The target is a phage tail assembly protein from Helicobacter pullorum.

Target sequence: MKKEFNINGKKITMRVPLVRDLKAVGNISNAIDQEIVLIANLTGLHKDEIEELEIKDYTPLQKELKGFLE

Starting antibody Fv, with heavy chain (HC) and light chain (LC) each numbered sequentially: VH: QVQLLESGAELARPGASVKLSCKASGYTFTSYSMQWVRQRPGQGLEWIGAIFPKVGFTRYSQKFKGKATLTADTSSSTASMQLSSLASEDSAVYYCARSKLVMDYWGQGTSVTVSS VL: DIQMTQSPSSLSASLGGKVTITCKANQDVYNSVAWYQHKPGKGPRLLIYYADDLQSGISSRFSGSGSGRDYSFSISNLEPEDAATYYCLQDLVLSSTFGGGTKLEIK

Here is the predicted structure of the unmutated complex.
Amino acid sequence: MKKEFNINGKKITMRVPLVRDLKAVGNISNAIDQEIVLIANLTGLHKDEIEELEIKDYTPLQKELKGFLE
Amino acid sequence: QVQLLESGAELARPGASVKLSCKASGYTFTSYSMQWVRQRPGQGLEWIGAIFPKVGFTRYSQKFKGKATLTADTSSSTASMQLSSLASEDSAVYYCARSKLVMDYWGQGTSVTVSS
Amino acid sequence: DIQMTQSPSSLSASLGGKVTITCKANQDVYNSVAWYQHKPGKGPRLLIYYADDLQSGISSRFSGSGSGRDYSFSISNLEPEDAATYYCLQDLVLSSTFGGGTKLEIK
């Protein structure tokens, strides 16, 4: 199931990760870079857009990603 | 009530392997990750890695790649960690902890002693 | 890897006082920081998560703050049972790193 977010007035959709999504970031050694690229791949946002998010907008994306794995 | 019951103390020789277990009860095992942490004598806590039983996915600290292997058996609600090629620096107390967003419940710890 | 530099390594304080412990990350960790209390012979206990959220059942004498790379944890109105070692943890989705710990003694 997808999950929708409202970020800066835009609707952003995060899809459920597949095993290949986790494998695709496997060679990224920096843990925060790995997480940001994974979120980018799942939402269709650019990595730079995610890096510029306020915490109030980043944390819900992170929590949702944790929830898909847990 | 949530319980994480860790296996008993281990004595091992250098070069051996041990397998530690963590049996979960009182919650839905597959709805939480299981994390592993150690504390060497006189040292702080070190994160070893995590297993996500719902998806069968594992992550390891760089330091523990090749040292630790995490598995989970959903039918018995048991997470396990195998430590290989034991050396004296692997003597420590090893904890399991469940996590949903954050590690919110921890086992009592298992002592591993590696002696030559 | 993300590094968490925790200060001070040890601390002594009086009953009824207040202490503050800090952790500095080597890069932005987006408020993914938790604080744990650890006493000998027991598993660690979660106090604070996401930098400033108090865990259910934990006294409001414990608090956290911070953003970016810089995070703080405080205990007010110190009680004898607060003697413990305290750890920060960066708690990202796919990996975690503990700070070095702060041993708190109550005089």

All structures and binding effects described here come from computation, not measurement.

The first mutant combines HC p.Phe52Trp with LC p.Gln27Gly and p.Asp28Thr. In the parent, the starting design, HC Phe52 packs against target Leu69 and Glu70. LC Gln27 hydrogen-bonds to target Asn30 and rests on Ile32, which LC Asp28 only grazes. The mutant ranks lower and is set aside. HC Trp52 keeps the ring's contacts, but LC Gly27 leaves the target, and HC Lys54 loses its bonds to the target backbone at Gly67 and Phe68. Either loss could outweigh new packing of HC Lys100 on Glu70.

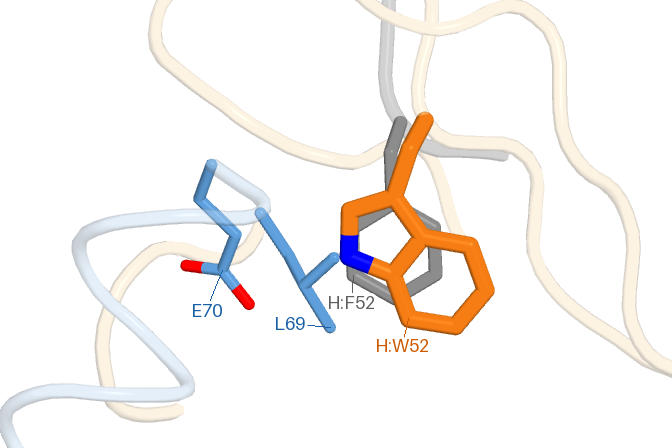
HC p.Phe52Trp beside target Leu69 and Glu70, with the old side chain gray, the new one orange and target residues blue. In every panel, a dashed line is a polar contact in that particular model; the text follows the consensus of the predictions, so the two can differ.

LC p.Tyr30Lys replaces a CDR-L1 ring lying against target Ile32, Ile36, Ile55 and Tyr58. Predicted affinity is higher, and this mutant becomes the parent. The lysine gives up Ile36 but keeps the other partners. Its long aliphatic stem probably covers the hydrophobic patch while its charged tip suits an acidic target surface nearby.

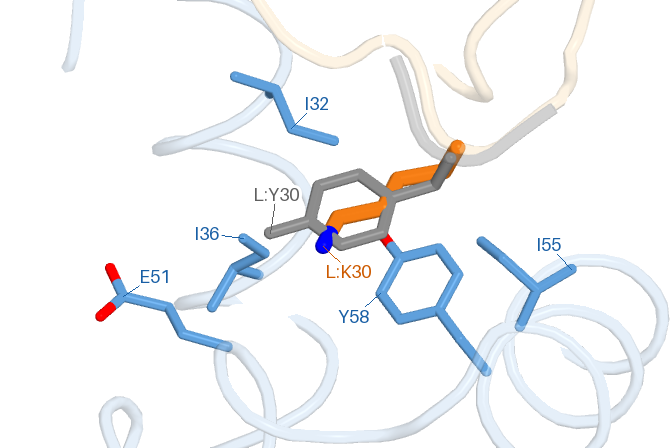
LC p.Tyr30Lys with target Ile32, Ile36, Glu51, Ile55 and Tyr58.

Next come HC p.Pro53Ile, p.Thr58Ala and p.Lys100Arg. HC Pro53 and Thr58, in CDR-H2, have no lasting target contact, and HC Lys100, in CDR-H3, just brushes target Glu70. The predicted effect is positive, so all three are carried forward. The new side chains engage no more than the old, but HC Ser33 and Ser99 now hydrogen-bond to Glu70. The loops may settle better around that residue, though no single replacement can be credited.

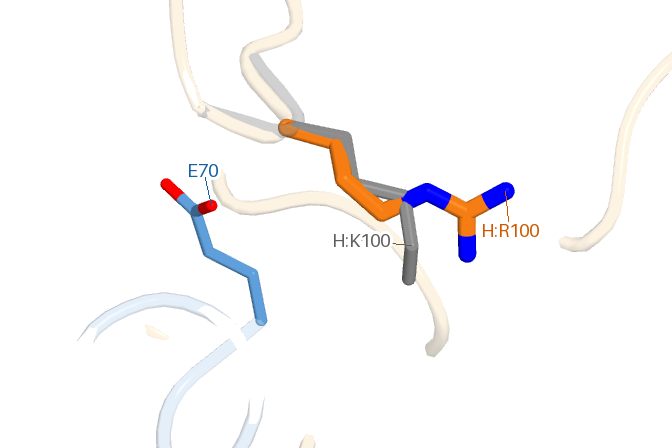
HC p.Lys100Arg near target Glu70.

HC p.Phe52Glu puts an acid in place of the ring against target Leu69 and Glu70. This mutant ranks far lower. HC Glu52 touches only Leu69, HC Ser33 loses its bond to Glu70, and HC Lys54 releases the backbone of Gly67 and Glu70. The ring probably holds this end of the target in position, and a carboxylate beside Glu70 may add repulsion.

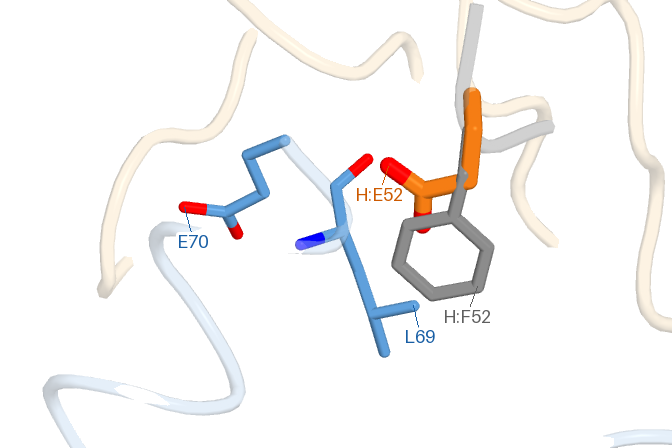
HC p.Phe52Glu with target Leu69 and Glu70.

Another mutant joins HC p.Phe52Leu to LC p.Lys30Ile and p.Val93Thr. HC Phe52 lies on target Leu69 and Glu70, and in this parent LC Lys30 supplements its packing with a bond to the target's Glu51 backbone. LC Val93, in CDR-L3, sits against target Glu35, Gln62, Leu65 and Lys66, its backbone bonded to Glu35. Predicted affinity falls sharply. LC Ile30 keeps the packing without the bond, and LC Thr93 trades Gln62 contact for an extra bond to Glu35. HC Leu52 loses Glu70, and HC Ser33 and Lys54 lose the same bonds as with glutamate, suggesting that the missing ring matters whatever the charge.

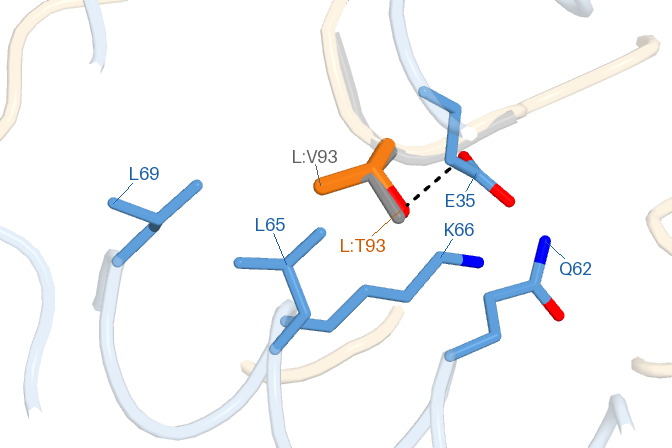
LC p.Val93Thr among target Glu35, Gln62, Leu65, Lys66 and Leu69.

HC p.Leu101Ile is paired with LC p.Asp28Ser and p.Tyr50Gly. HC Leu101 packs on target Lys63 and Lys66, with backbone bonds to Lys66 and Glu70, while LC Asp28 skims Ile32. LC Tyr50, in CDR-L2, covers target Thr59 and Lys63 and hydrogen-bonds to Gln62 and Lys66. The predicted effect is strongly negative. HC Ile101 and LC Ser28 preserve their predecessors' contacts, whereas LC Gly50 makes none that persist. Stripping the tyrosine from this target helix is the likeliest cause.

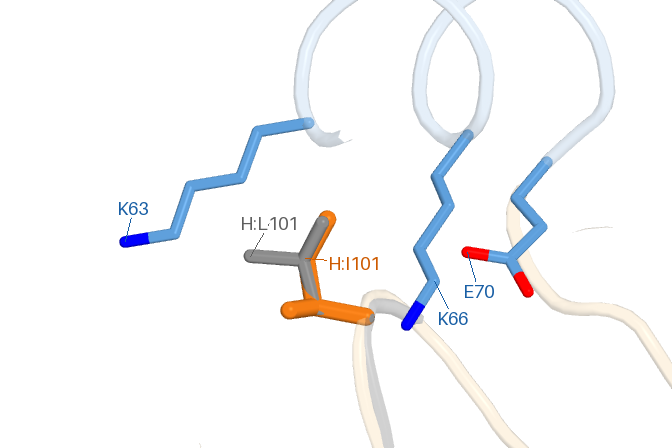
HC p.Leu101Ile with target Lys63, Lys66 and Glu70.

With HC p.Ser31Lys and LC p.Lys30His and p.Val93Phe, the residues replaced are a serine at the fringe of target Glu70, the lysine on Ile32, Ile55 and Tyr58, and the valine between Glu35 and Leu65. The mutant ranks well below the parent, and its pose shifts. HC Lys31 stays peripheral, LC His30 retains only Ile55, and LC Phe93 meets Ile32, Glu35 and Tyr58 without the backbone bond. LC Gln27 also lets go of target Asn30. The phenyl ring may be too large for the valine's site.

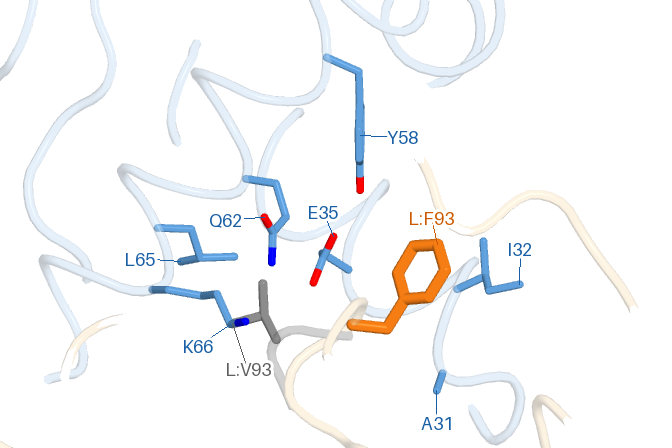
LC p.Val93Phe with target Ala31, Ile32, Glu35, Tyr58, Gln62, Leu65 and Lys66.

HC p.Tyr32Asn accompanies LC p.Tyr50Phe and p.Val93Ala. HC Tyr32 hardly reaches target Glu70, LC Tyr50 bonds to Gln62 and Lys66, and LC Val93 fills the space by Glu35 and Gln62. Here predicted affinity is lower. LC Phe50, lacking the hydroxyl, keeps only Lys63, and LC Ala93 keeps its backbone bond but no longer packs on Glu35 or Gln62. HC Ser33 and Phe52 also lose Glu70. A new salt bridge from LC Asp91 to target Lys66 apparently cannot compensate.

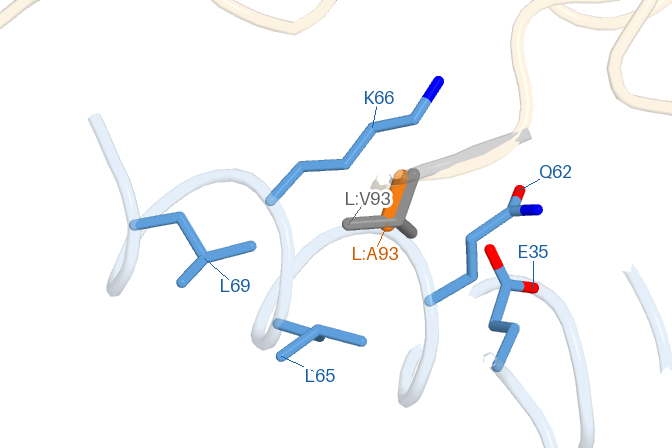
LC p.Val93Ala with target Glu35, Gln62, Leu65, Lys66 and Leu69.

HC p.Arg59Ile removes a hydrogen-bond donor to target Gln34, while LC p.Tyr50Lys and p.Val93Thr alter residues that both contact Gln62 and Lys66. The ranking drops steeply. No reliable binding pose emerges, so contacts cannot explain the drop. A lysine at LC position 50 might be repelled by target Lys63 and Lys66.

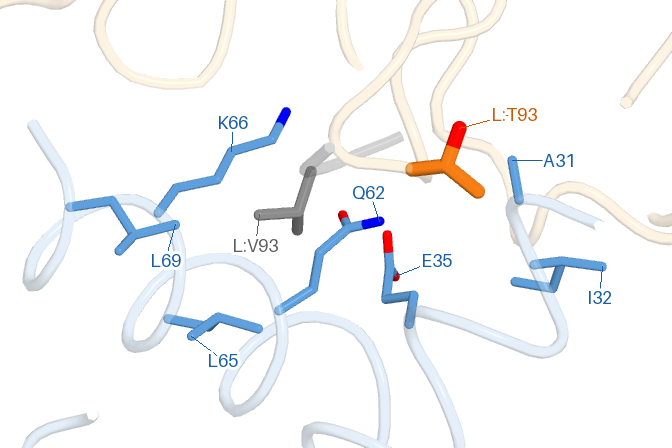
LC p.Val93Thr, overlaid on the parent's pose, with target Ala31, Ile32, Glu35, Gln62, Leu65, Lys66 and Leu69.

The next combination is HC p.Arg59Asn and p.Ser99Glu with LC p.Leu94Met. HC Arg59 bonds to target Gln34, LC Leu94 packs against it, and HC Ser99 bonds to Glu70. The predicted effect is negative. HC Asn59 scarcely reaches Gln34, LC Met94 moves to target Leu22, and LC Tyr50 loses Thr59 and Lys66. HC Glu99 presses against Glu70, so like-charge repulsion where a hydrogen bond stood probably contributes.

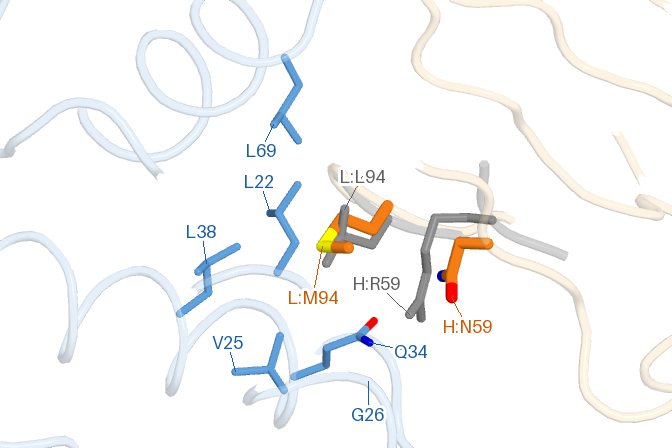
LC p.Leu94Met and HC p.Arg59Asn with target Leu22, Val25, Gly26, Gln34, Leu38 and Leu69.

HC p.Ser31His and p.Ser99Asn enlarge the serines that respectively graze and bond to target Glu70, and LC p.Leu94Thr shortens the side chain on Gln34. Predicted affinity is much lower. The complex cannot be modelled with confidence, leaving crowding near Glu70 and lost hydrophobic packing as guesses only.

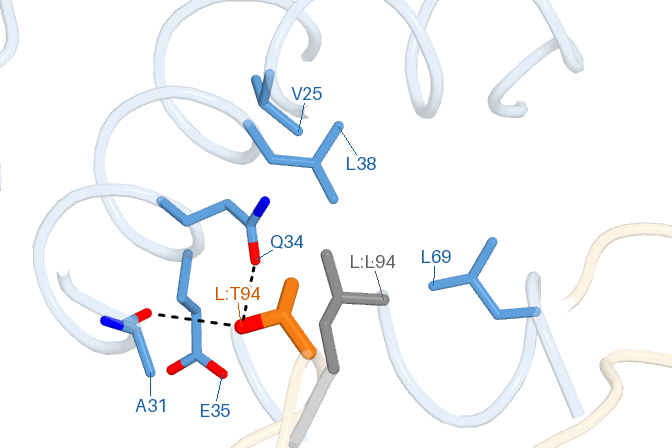
LC p.Leu94Thr with target Val25, Ala31, Gln34, Glu35, Leu38 and Leu69.

HC p.Phe57Tyr and p.Arg59Leu come together with LC p.Gln27Leu. HC Phe57 touches target Leu22, HC Arg59 bonds to Gln34, and LC Gln27 bonds to Asn30 and lies on Ile32. The mutant ranks higher and takes over as parent. HC Tyr57 spreads across target Val19, Leu22 and Lys23, LC Leu27 packs on Asn30 and Ile32, and HC Leu59 stays clear of the target. Broader packing plausibly outweighs the lost hydrogen bonds, including that of HC Ser33 to Glu70, although the replacements cannot be judged separately.

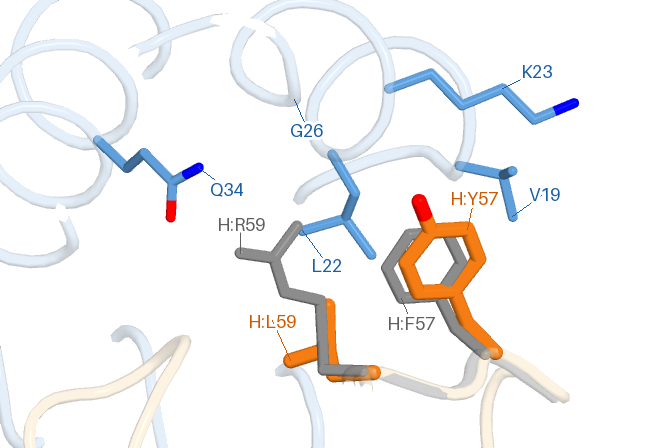
HC p.Phe57Tyr and p.Arg59Leu with target Val19, Leu22, Lys23, Gly26 and Gln34.

In HC p.Arg100His with LC p.Tyr50Glu and p.Ser95Arg, the arginine and serine being replaced make only glancing contact with target Glu70 and Ala31, while the tyrosine spans Thr59, Gln62, Lys63 and Lys66. A large negative effect is predicted. The pose is too uncertain to read. Every mutant lacking LC Tyr50 has ranked lower, suggesting that even a charge complementary to the target's lysines is a poor substitute for the ring and hydroxyl.

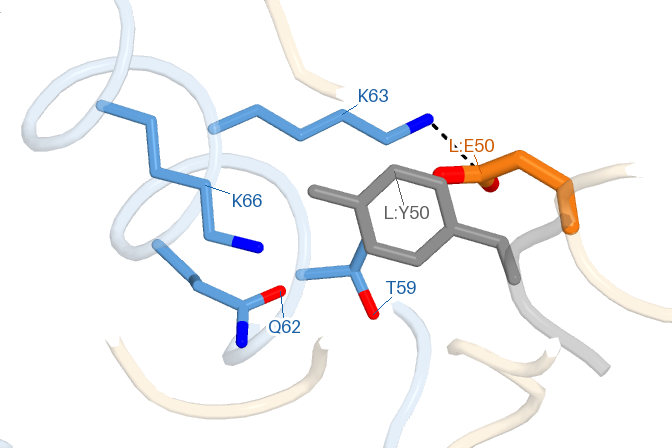
LC p.Tyr50Glu with target Thr59, Gln62, Lys63 and Lys66.

HC p.Lys54Asp reverses the charge of the residue bonded to the target backbone at Gly67 and Glu70. Alongside it, LC p.Leu27Phe changes the contact with target Asn30 and Ile32, and LC p.Ser32Asn a marginal one with Gln62 and Lys66. This mutant ranks far below the parent and yields no dependable pose. Aspartate cannot donate the lysine's hydrogen bonds and may repel Glu70, but the other replacements could share the blame.

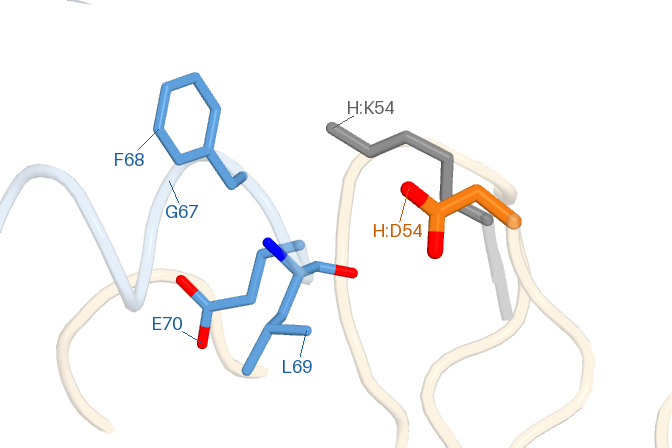
HC p.Lys54Asp, overlaid on the parent's pose, with target Gly67, Phe68, Leu69 and Glu70.

HC p.Phe52Val, p.Lys54Tyr and p.Ser99Asp change the ring, amine and hydroxyl that all meet target Glu70. Predicted affinity drops markedly. The model gives no trustworthy placement, but losing this packing and hydrogen bonding while adding an acid would be expected to disrupt the site.

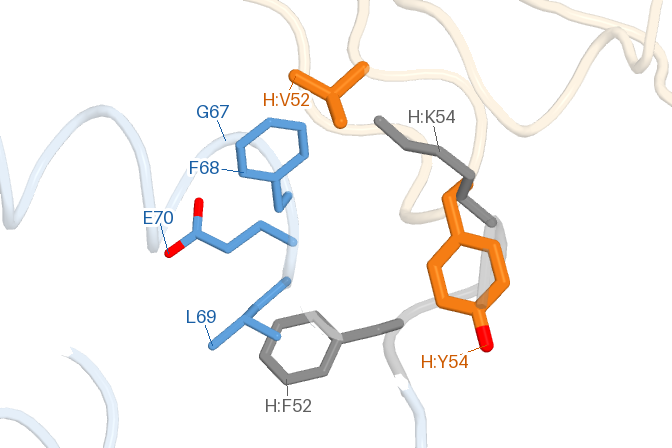
HC p.Lys54Tyr and p.Phe52Val with target Gly67, Phe68, Leu69 and Glu70.

HC p.Leu101Tyr replaces the CDR-H3 leucine on target Lys63 and Lys66. Predicted affinity is essentially unchanged, and the parent stays. HC Tyr101 keeps the backbone bonds and adds packing on target Gly67, while HC Ser33 and Arg100 gain bonds to Glu70. However, HC Lys54 stops packing on Glu70 and LC Tyr50 loses its bond to Lys66, so gains and losses seem to cancel.

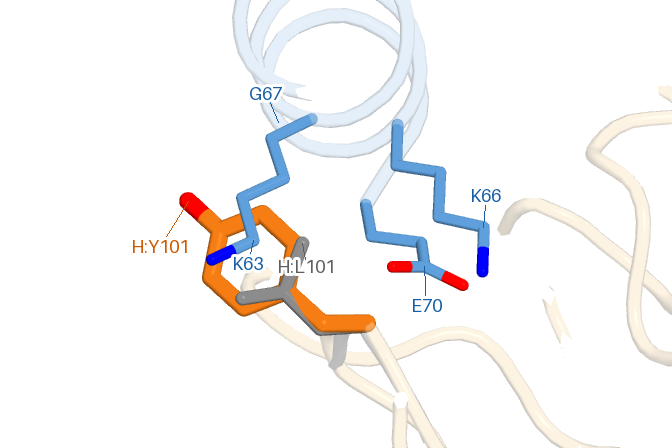
HC p.Leu101Tyr with target Lys63, Lys66, Gly67 and Glu70.

The best design overall carries HC p.Pro53Ile, p.Phe57Tyr, p.Thr58Ala, p.Arg59Leu and p.Lys100Arg with LC p.Gln27Leu and p.Tyr30Lys. It ranks far higher than the start, and its predicted interface is confident.

Its sequence is: VH: QVQLLESGAELARPGASVKLSCKASGYTFTSYSMQWVRQRPGQGLEWIGAIFIKVGYALYSQKFKGKATLTADTSSSTASMQLSSLASEDSAVYYCARSRLVMDYWGQGTSVTVSS VL: DIQMTQSPSSLSASLGGKVTITCKANLDVKNSVAWYQHKPGKGPRLLIYYADDLQSGISSRFSGSGSGRDYSFSISNLEPEDAATYYCLQDLVLSSTFGGGTKLEIK

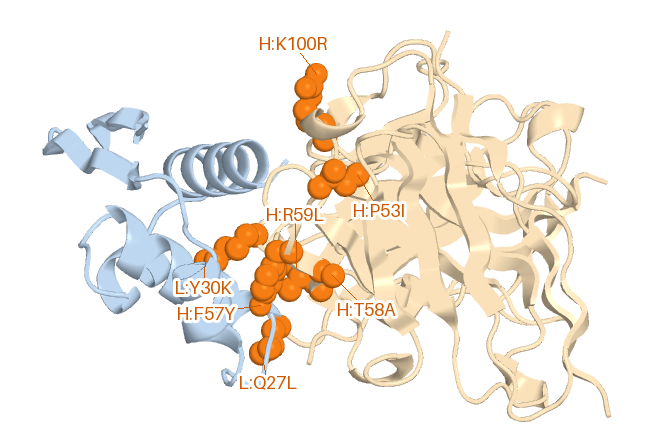
The whole final complex, with the target pale blue, the binder pale orange and side chains that differ from the start as orange spheres.

Around target Gly67, Leu69 and Glu70, the predictions favor an aromatic ring at HC 52, lysine at HC 54 and a small hydrogen-bond donor, serine, at HC 99. Along the helix from target Thr59 to Lys66, they favor tyrosine at LC 50 and a compact valine at LC 93, whose backbone also bonds to Glu35. HC 101 binds through its backbone and accepts leucine or tyrosine. The target's hydrophobic patch at Ile32, Ile55 and Tyr58 suits lysine at LC 30, the only gain traced to a single replacement. The top design also covers target Val19, Leu22 and Lys23 with HC Tyr57, and Asn30, Ala31, Ile32, Gln34 and Leu38 with leucines at LC 27, 92 and 94.

The predictions argue against acids near target Glu70, a non-aromatic residue at HC 52, removing LC Tyr50, and enlarging, shrinking or adding polarity to LC Val93. Most of these warnings rest on combined replacements, with HC p.Phe52Glu the only penalty seen in isolation.